Mutating a minibinder against gluconate 2-dehydrogenase subunit 3

The target is gluconate 2-dehydrogenase subunit 3 from Hyphomicrobiales.

Target sequence: MFPSAAGFVGDIILMDRRQLLKVSGASLAVATPLSLFNPREARAKNLPFKILSPDEVAAVESLSDALVPGARAAGVSHYIDHELASPSPRLMLRFAQLRGPMAPYYHGALAAFASSMKAQGNSPFLSLSPDAQHTFIEALRTGTIKPWDAGAVASPVFYGMMRNDGVDVVYGSADGFKALDMPYMPHIMPKTTW

Starting binder: QITMKDVATQQYFEGLNFLDYLNRNGFLDYAKEVKEIISKYYKKINNEDLSDKELKKLIIEYQEKIHKYVKKVQKELEQ

This is the structural model for those sequences.
């Protein structure tokens, strides 16, 4: 079992209070109607991607599903792609102190991941034995993976992104909470367009 | 493989999304109260060695506290 991201991710990407205040507009914006976007259905229907390349999709699905079983089938790549195409993505990384749009950070991190895989003769990630996958993931989590492009987010941040995005899509739903024997109380009203 | 702490972390970020919404849309008094709820919750999930049962209870209590503000905002927007 891979360690929870809570202690690590919370410390690294917790939004600076100053940054949160900067995003405020004094807006009484009318809430957008409920989103009809369903990542699981989008994946089942093989809907086209707007932001992620096919290689990026394969990397996201394989890595996130290894961290959070069911993330691929739940549509983690479609979830990320949909959010990245949004003017205000609601992915965990938004609470880091980003210096621009979020999509380039995903492109850069996925490129760093692909380069590290290639340098170690491990392409694609799914071709690795479970033990080799575990070793590679631990190197990502601990920041000991080499090479890792210094221009990308640190590999522990990338680990946290893939884990949390997977948890979002698998367990951030009524079905996910039912599987955990917990009541489903969605936080975001009007729901998904913020 | 997924732990209750993973779920707790996901719910923390959902709370931060709601806090951001409150600030961006001028619900500043609610934002102040919600920020305090999120801060206390964050400290518990990271500083205490909670069992899965204890985490589950904490997540539910946190969800209930946040949801009260979700309903307040919904009611105000319906007016």
């Amino acid at each position: 079992m891979f360690p929870s991201a809570a202690g690590f991710v919370g410390d690294i990407i917790l939004m600076d209070r100053r940054q949160l205040l900067k995003v405020s507009g004094a807006s009484l914006a009318v809430a957008t109607p409920l989103s009809l976007f369903n990542p699981r259905e989008a994946r089942a229907k093989n809907l086209p991607f707007k932001i992620l390349s096919p290689d990026e999709v394969a990397a996201v699905e394989s890595l996130s599903d290894a961290l959070v079983p069911g993330a691929r089938a739940a549509g983690v790549s479609h979830y990320i792609d949909h959010e990245l195409a949004s003017p205000s993505p609601r992915l965990m990384l938004r609470f880091a102190q980003l210096r621009g749009p979020m999509a380039p950070y995903y492109h850069g991190a996925l490129a760093a991941f692909a380069s590290s895989m290639k340098a170690q003769g491990n392409s694609p990630f799914l071709s690795l034995s479970p033990d080799a996958q575990h070793t590679f993931i631990e190197a990502l989590r601990t920041g000991t993976i080499k090479p890792w492009d210094a221009g990308a987010v640190a590999s522990p941040v990338f680990y946290g992104m893939m884990r949390n995005d997977g948890v979002d899509v698998v367990y951030g739903s009524a079905d996910g909470f039912k599987a955990l024997d917990m009541p489903y109380m969605p936080h975001i009203m009007p729901k998904t367009t913020w | 493989q997924i732990t209750m702490k993973d779920v707790a972390t996901q719910q923390y970020f959902e709370g931060l999304n709601f806090l951001d919404y409150l600030n961006r849309n001028g619900f500043l008094d609610y934002a102040k109260e919600v920020k305090e709820i999120i801060s206390k919750y964050y400290k518990k999930i990271n500083n205490e060695d909670l069992s899965d049962k204890e985490l589950k209870k904490l997540i539910i209590e946190y969800q209930e506290k946040i949801h009260k503000y979700v309903k307040k905002v919904q009611k105000e927007l319906e007016q």

All structures and binding effects here are computed, and none has been tested experimentally.

What does T3L+E14R do to the starting design? Binder Thr3 only grazes the target, while Glu14 rests on target His187, close to the like-charged Asp168. Result: the modelled interface improves, and this mutant becomes the reference. Arg14 keeps the His187 contact and forms a salt bridge with Asp168, while Leu3 finds no steady partner. Turning repulsion into attraction is the likely benefit, though the mutations are not separated.

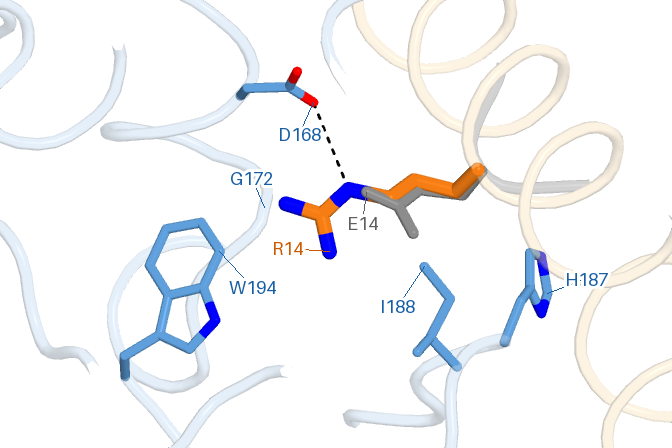
E14R near target Asp168 and His187, with the old side chain gray, the new one orange and target residues blue. Throughout, dashed lines are the polar contacts of just the one model drawn; some don't hold up in repeat predictions, and the text doesn't count them.

How does R24Q+H67Q fare? Binder Arg24 touches target Ser27 near the positive Arg94, and His67 lies against target Met185. Result: the calculation favors the pair, and both mutations are kept. Gln24 barely reaches the target, and Gln67 still meets Met185. Removing a positive charge beside Arg94 may be what helps.

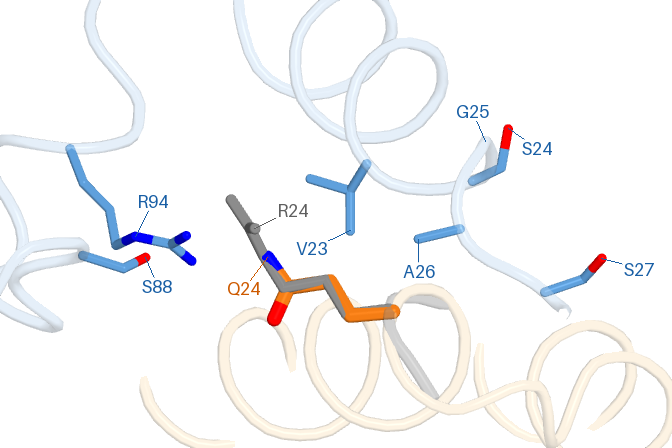
R24Q near target Ser27, Ser88 and Arg94.

What about Q1M+Y42Q? Binder Gln1 contacts target Met1, and Tyr42, in the second helix, leans on target Ile13. Result: this mutant is expected to be a weaker binder, so the reference stands. Both new residues keep the same partners, leaving no clear explanation, although glutamine may cover the hydrophobic Ile13 less well than an aromatic ring.

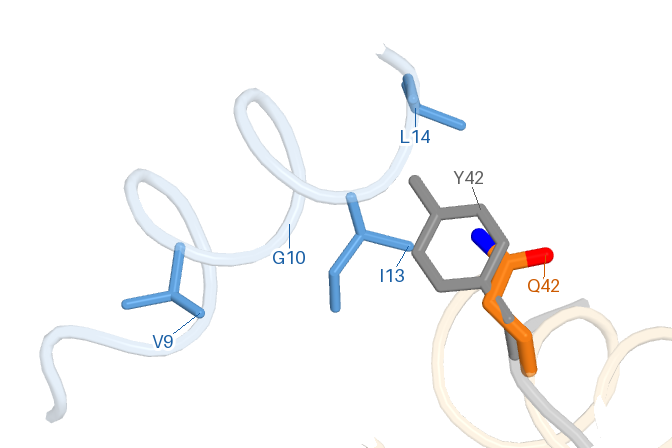
Y42Q near target Gly10, Ile13 and Leu14.

What happens with Y12V+K56I? Binder Tyr12 sits against target Val9 and Ile13. Lys56, in the third helix, hydrogen-bonds to the backbone of target Leu180 and Asp181, forms a salt bridge with Asp181 and touches Met182. Result: the pair is predicted to be severely damaging and is dropped. No reliable binding pose emerges. Valine lacks tyrosine's reach and isoleucine cannot make lysine's polar bonds, so either could be responsible.

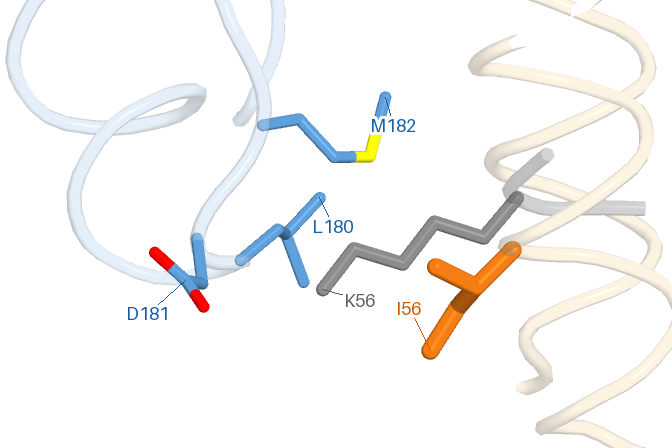
K56I beside target Leu180, Asp181 and Met182.

How does the interface respond to R14G+G15H+Q63I? Binder Arg14 pairs with target Asp168 and hydrogen-bonds to the backbone there and at Gly172. Gly15 grazes target His187, and Gln63 rests on Met185. Result: the modelled interface deteriorates, and the reference is unchanged. Ile63 packs against target Phe177, Pro183 and Met185, but Gly14 and His15 make only glancing contact. The extra packing probably cannot repay the loss of arginine's bonds, and glycine may also loosen the helix.

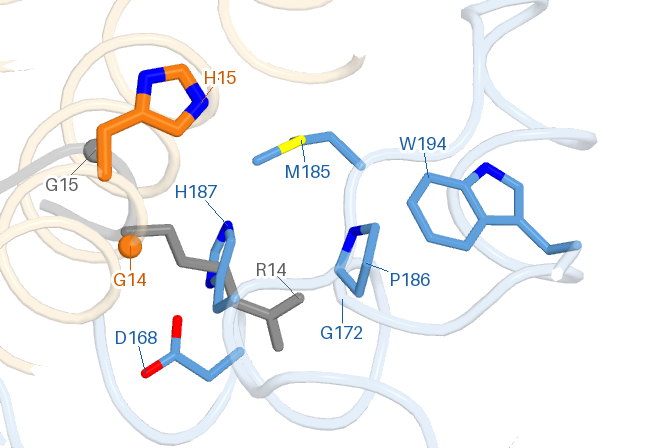
R14G+G15H near target Asp168, Gly172, Met185 and His187.

What does Q1A+L3K do at the binder's N-terminus? Gln1 touches target Met1, while Leu3 skims target Phe2 and Ser4. Result: the calculation disfavors the pair, and it is discarded. Ala1 and Lys3 hardly reach Met1, so thinner packing between the chain ends may be the cost.

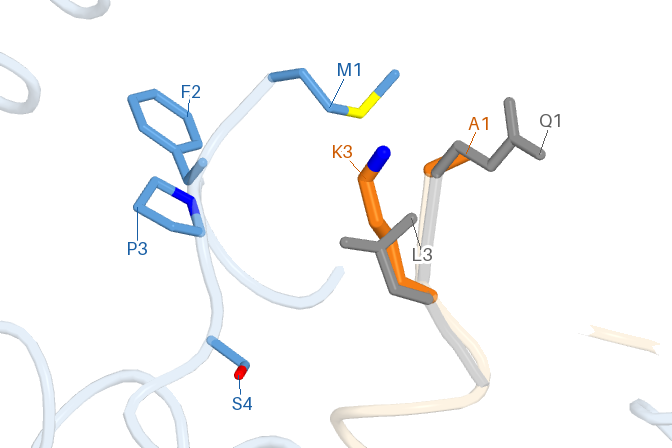
Q1A+L3K beside target Met1, Phe2 and Ser4.

Where does Q1F+N17E lead? Binder Gln1 meets target Met1. Asn17 lies against target Arg90 and Phe95, hydrogen-bonding to Arg94 and the Arg90 backbone. Result: the mutations are expected to reduce affinity and are not kept. Glu17 forms salt bridges with Arg90 and Arg94, but the binder shifts, Glu17 leaves Phe95 and Phe1 leaves Met1. The new charge pairs apparently do not make up for the altered fit.

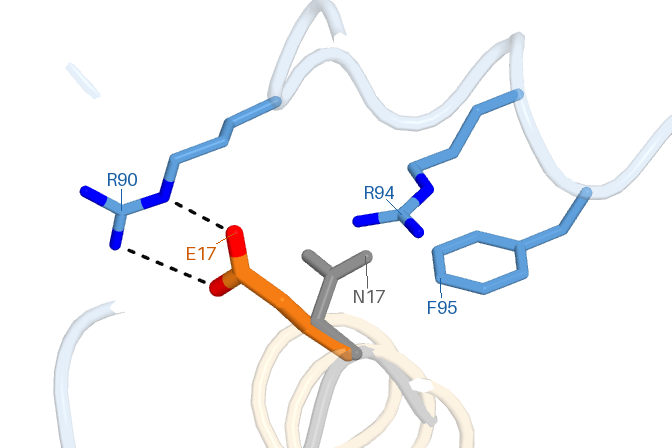
N17E near target Arg90, Arg94 and Phe95, with the old binder laid onto the new pose.

What is the effect of D20F+Q63E? Binder Asp20 forms a salt bridge with target Arg94, and Gln63 contacts target Met185. Result: a weaker binder is predicted, and the reference stays. Phe20 packs against Arg94, while Glu63 adds a hydrogen bond to target His187. The lost salt bridge plausibly outweighs these gains, though position 63 may contribute too.

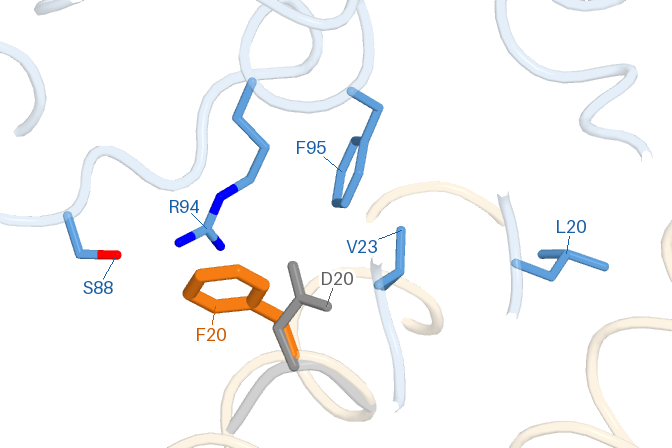
D20F near target Val23, Arg94 and Phe95.

What comes of N25P+K56L? Binder Asn25 touches target Ala31 and hydrogen-bonds to Thr32, while Lys56 holds the target loop from Leu180 to Met182. Result: the calculation strongly disfavors this mutant, which is dropped. The model cannot place the binder with confidence. Leucine, like isoleucine, gives up lysine's polar bonds, but proline could also disrupt the end of the first helix.

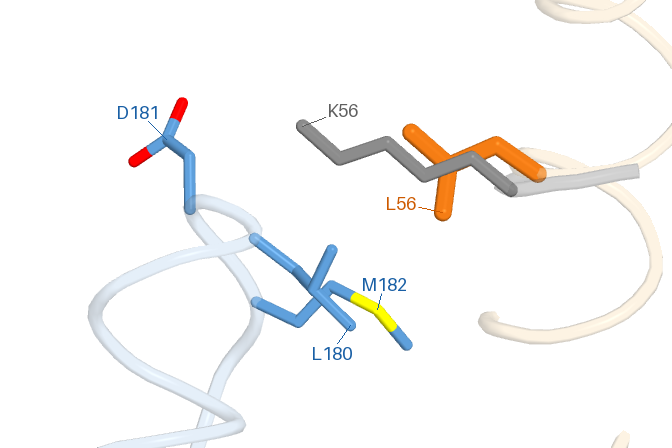
K56L beside target Leu180, Asp181 and Met182, with the mutant laid onto the earlier design's pose.

How does R14W+Y21F compare? Binder Arg14 is paired with target Asp168, and Tyr21 touches target Leu34 and hydrogen-bonds to the Thr32 backbone. Result: the modelled interface deteriorates sharply, so neither mutation is kept. Trp14 packs against target Gly172, Pro186 and His187, but Phe21 has no steady contact. The binder shifts, and its Gln10 also loses a hydrogen bond to Asp168. Leaving that acid without these partners is a likely cause, alongside the missing tyrosine hydroxyl.

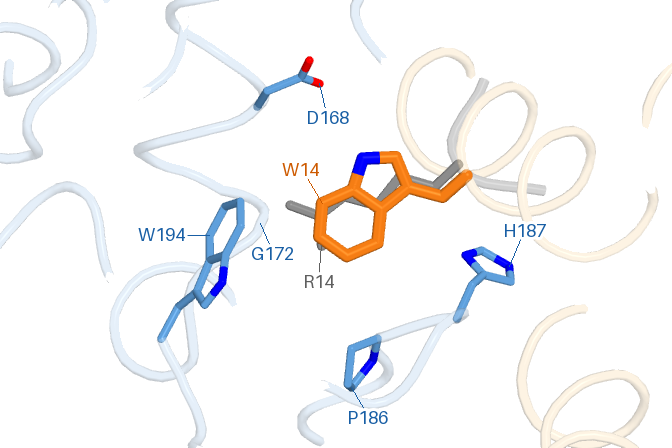
R14W near target Asp168, Gly172, Pro186 and His187.

What does the charge reversal K5E do? Binder Lys5 lies against target Ser4 and Ala6. Result: it is predicted to be damaging, and lysine stays. Glu5 makes no lasting contact, the pose moves, and binder Thr9 comes away from target Val9. Lysine may help seat this end of the helix, although no salt bridge explains the preference.

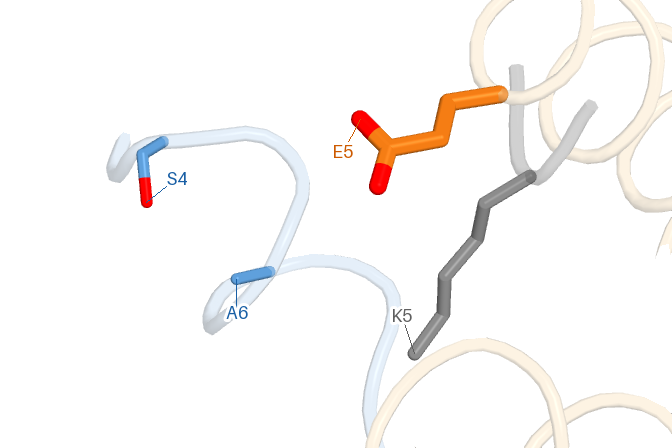
K5E beside target Ser4 and Ala6.

What about I60Y+Q67V in the third helix? Binder Ile60 contacts target Met182 and Pro183, and Gln67 contacts Met185. Result: the pair is expected to reduce affinity and is set aside. Val67 still meets Met185, but Tyr60 keeps only Pro183. The binder shifts and its Lys56 loses the salt bridge to target Asp181, suggesting that the bulky ring fits poorly against this loop.

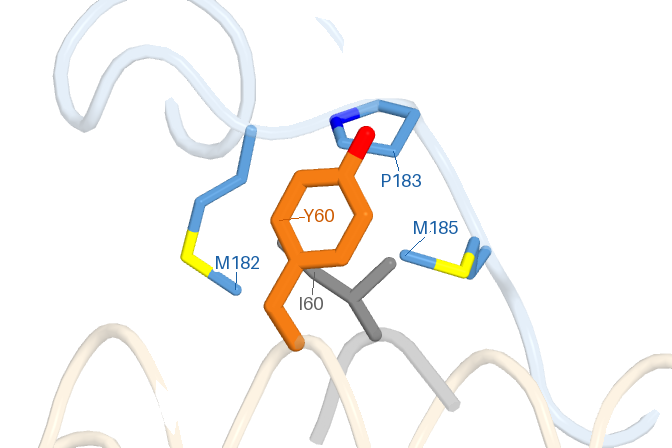
I60Y near target Met182, Pro183 and Met185.

How does Q11R fare? Binder Gln11 rests on the ring of target Phe177. Result: the mutation is predicted to be advantageous and joins the reference. Arg11 keeps that contact and adds a hydrogen bond to the backbone of target Tyr171. Its longer side chain seems able to pack and bond at once, enough to offset binder Arg14 letting go of target Gly172 and Lys5 leaving target Ala6.

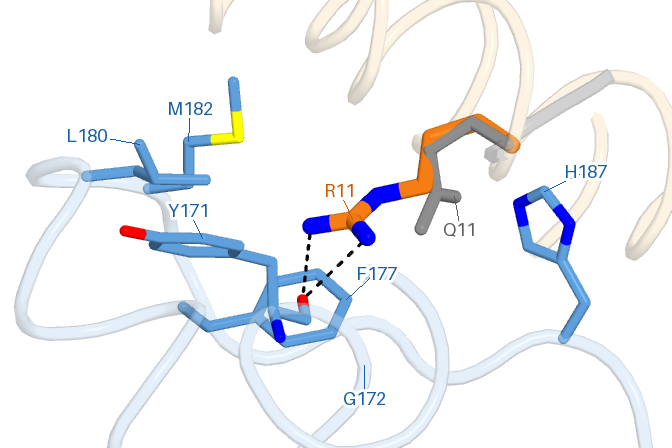
Q11R near target Tyr171, Gly172 and Phe177.

What happens with K43D+N46V+E61D? Binder Lys43 and Glu61 have no steady target contacts, and Asn46 only brushes target Val9. Result: this mutant is expected to be a stronger binder, and all three mutations carry forward. Asp43 forms a salt bridge with target Arg17, while Val46 and Asp61 have no steady partners. The new charge pair is the most plausible source of the gain, though it is not tested alone.

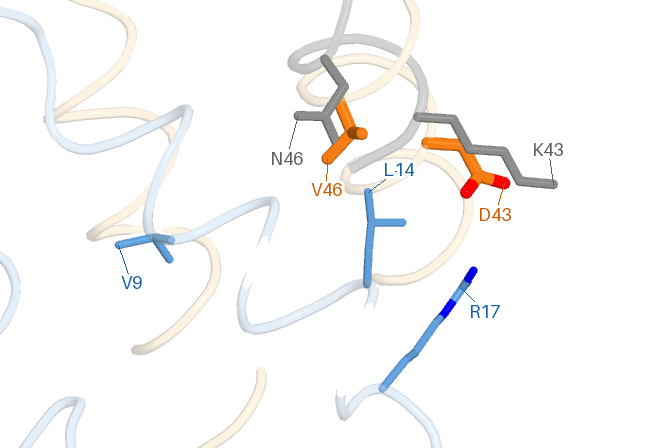
K43D+N46V near target Val9, Leu14 and Arg17.

What does Y12V do by itself? Binder Tyr12 packs against target Ile13. Result: the calculation strongly disfavors it, and tyrosine is retained. Val12 loses the contact and the binder shifts, taking Asn17 off target Phe95 and Ile60 off target Met182. The large ring appears to brace the whole pose, so its loss may also account for much of the outcome of Y12V+K56I.

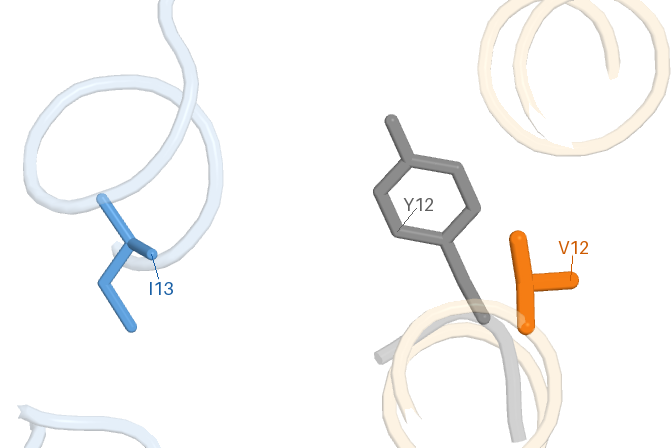
Y12V beside target Ile13.

What is the effect of M4F+Q74N? Binder Met4 lightly touches target Leu180 and Met182, and Gln74 has no steady contact. Result: a much weaker binder is predicted, and the reference stands. Phe4 packs against Leu180 and Met182, Asn74 stays unengaged, and binder Arg14 loses a hydrogen bond to the target Arg90 backbone. These contacts do not readily explain so large a drop.

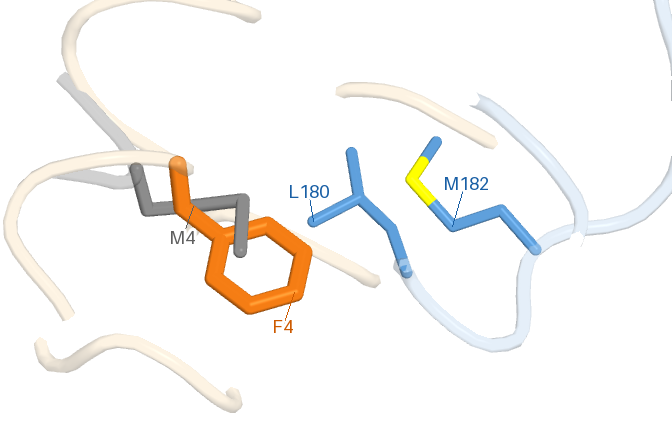
M4F beside target Leu180 and Met182.

The best design carries T3L+Q11R+E14R+R24Q+K43D+N46V+E61D+H67Q. The calculation favors it by a wide margin over the start and models its interface with confidence.

Final binder: QILMKDVATQRYFRGLNFLDYLNQNGFLDYAKEVKEIISKYYDKIVNEDLSDKELKKLIIDYQEKIQKYVKKVQKELEQ

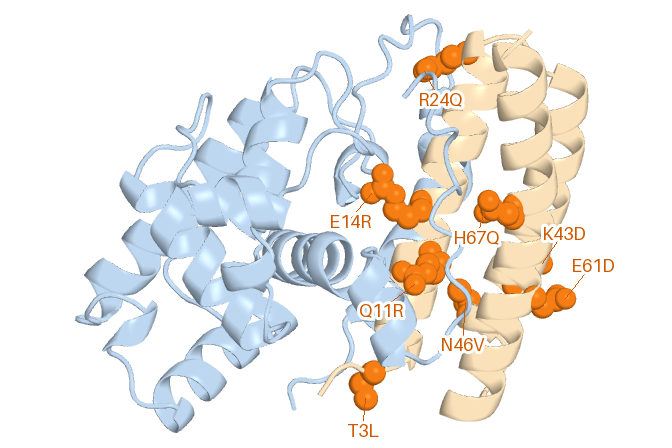
The final complex, with the target pale blue, the binder pale orange and side chains that differ from the start as orange spheres.

The predictions favor a binder that matches this target's charges: Arg14 opposite target Asp168, Lys56 opposite Asp181, and aspartates at 6, 20 and 43 opposite Arg163, Arg94 and Arg17. Most of this evidence comes from combined mutations, and Asp6 is never varied. Single mutations support a large ring at binder position 12 against target Ile13, arginine at 11 reaching Phe177 and the Tyr171 backbone, and lysine over glutamate at 5.

Hydrophobic packing completes the modelled interface, with binder Phe13 and Leu16 on target Phe95, Tyr42 on Ile13, and Ile59 and Ile60 on Met182. The predictions argue against shrinking Tyr12, placing a positive charge at 24 near target Arg94, and trading salt bridges for hydrophobic bulk. New contacts alone are a poor guide, since mutants with added packing at binder position 4 or new salt bridges at 17 are still disfavored.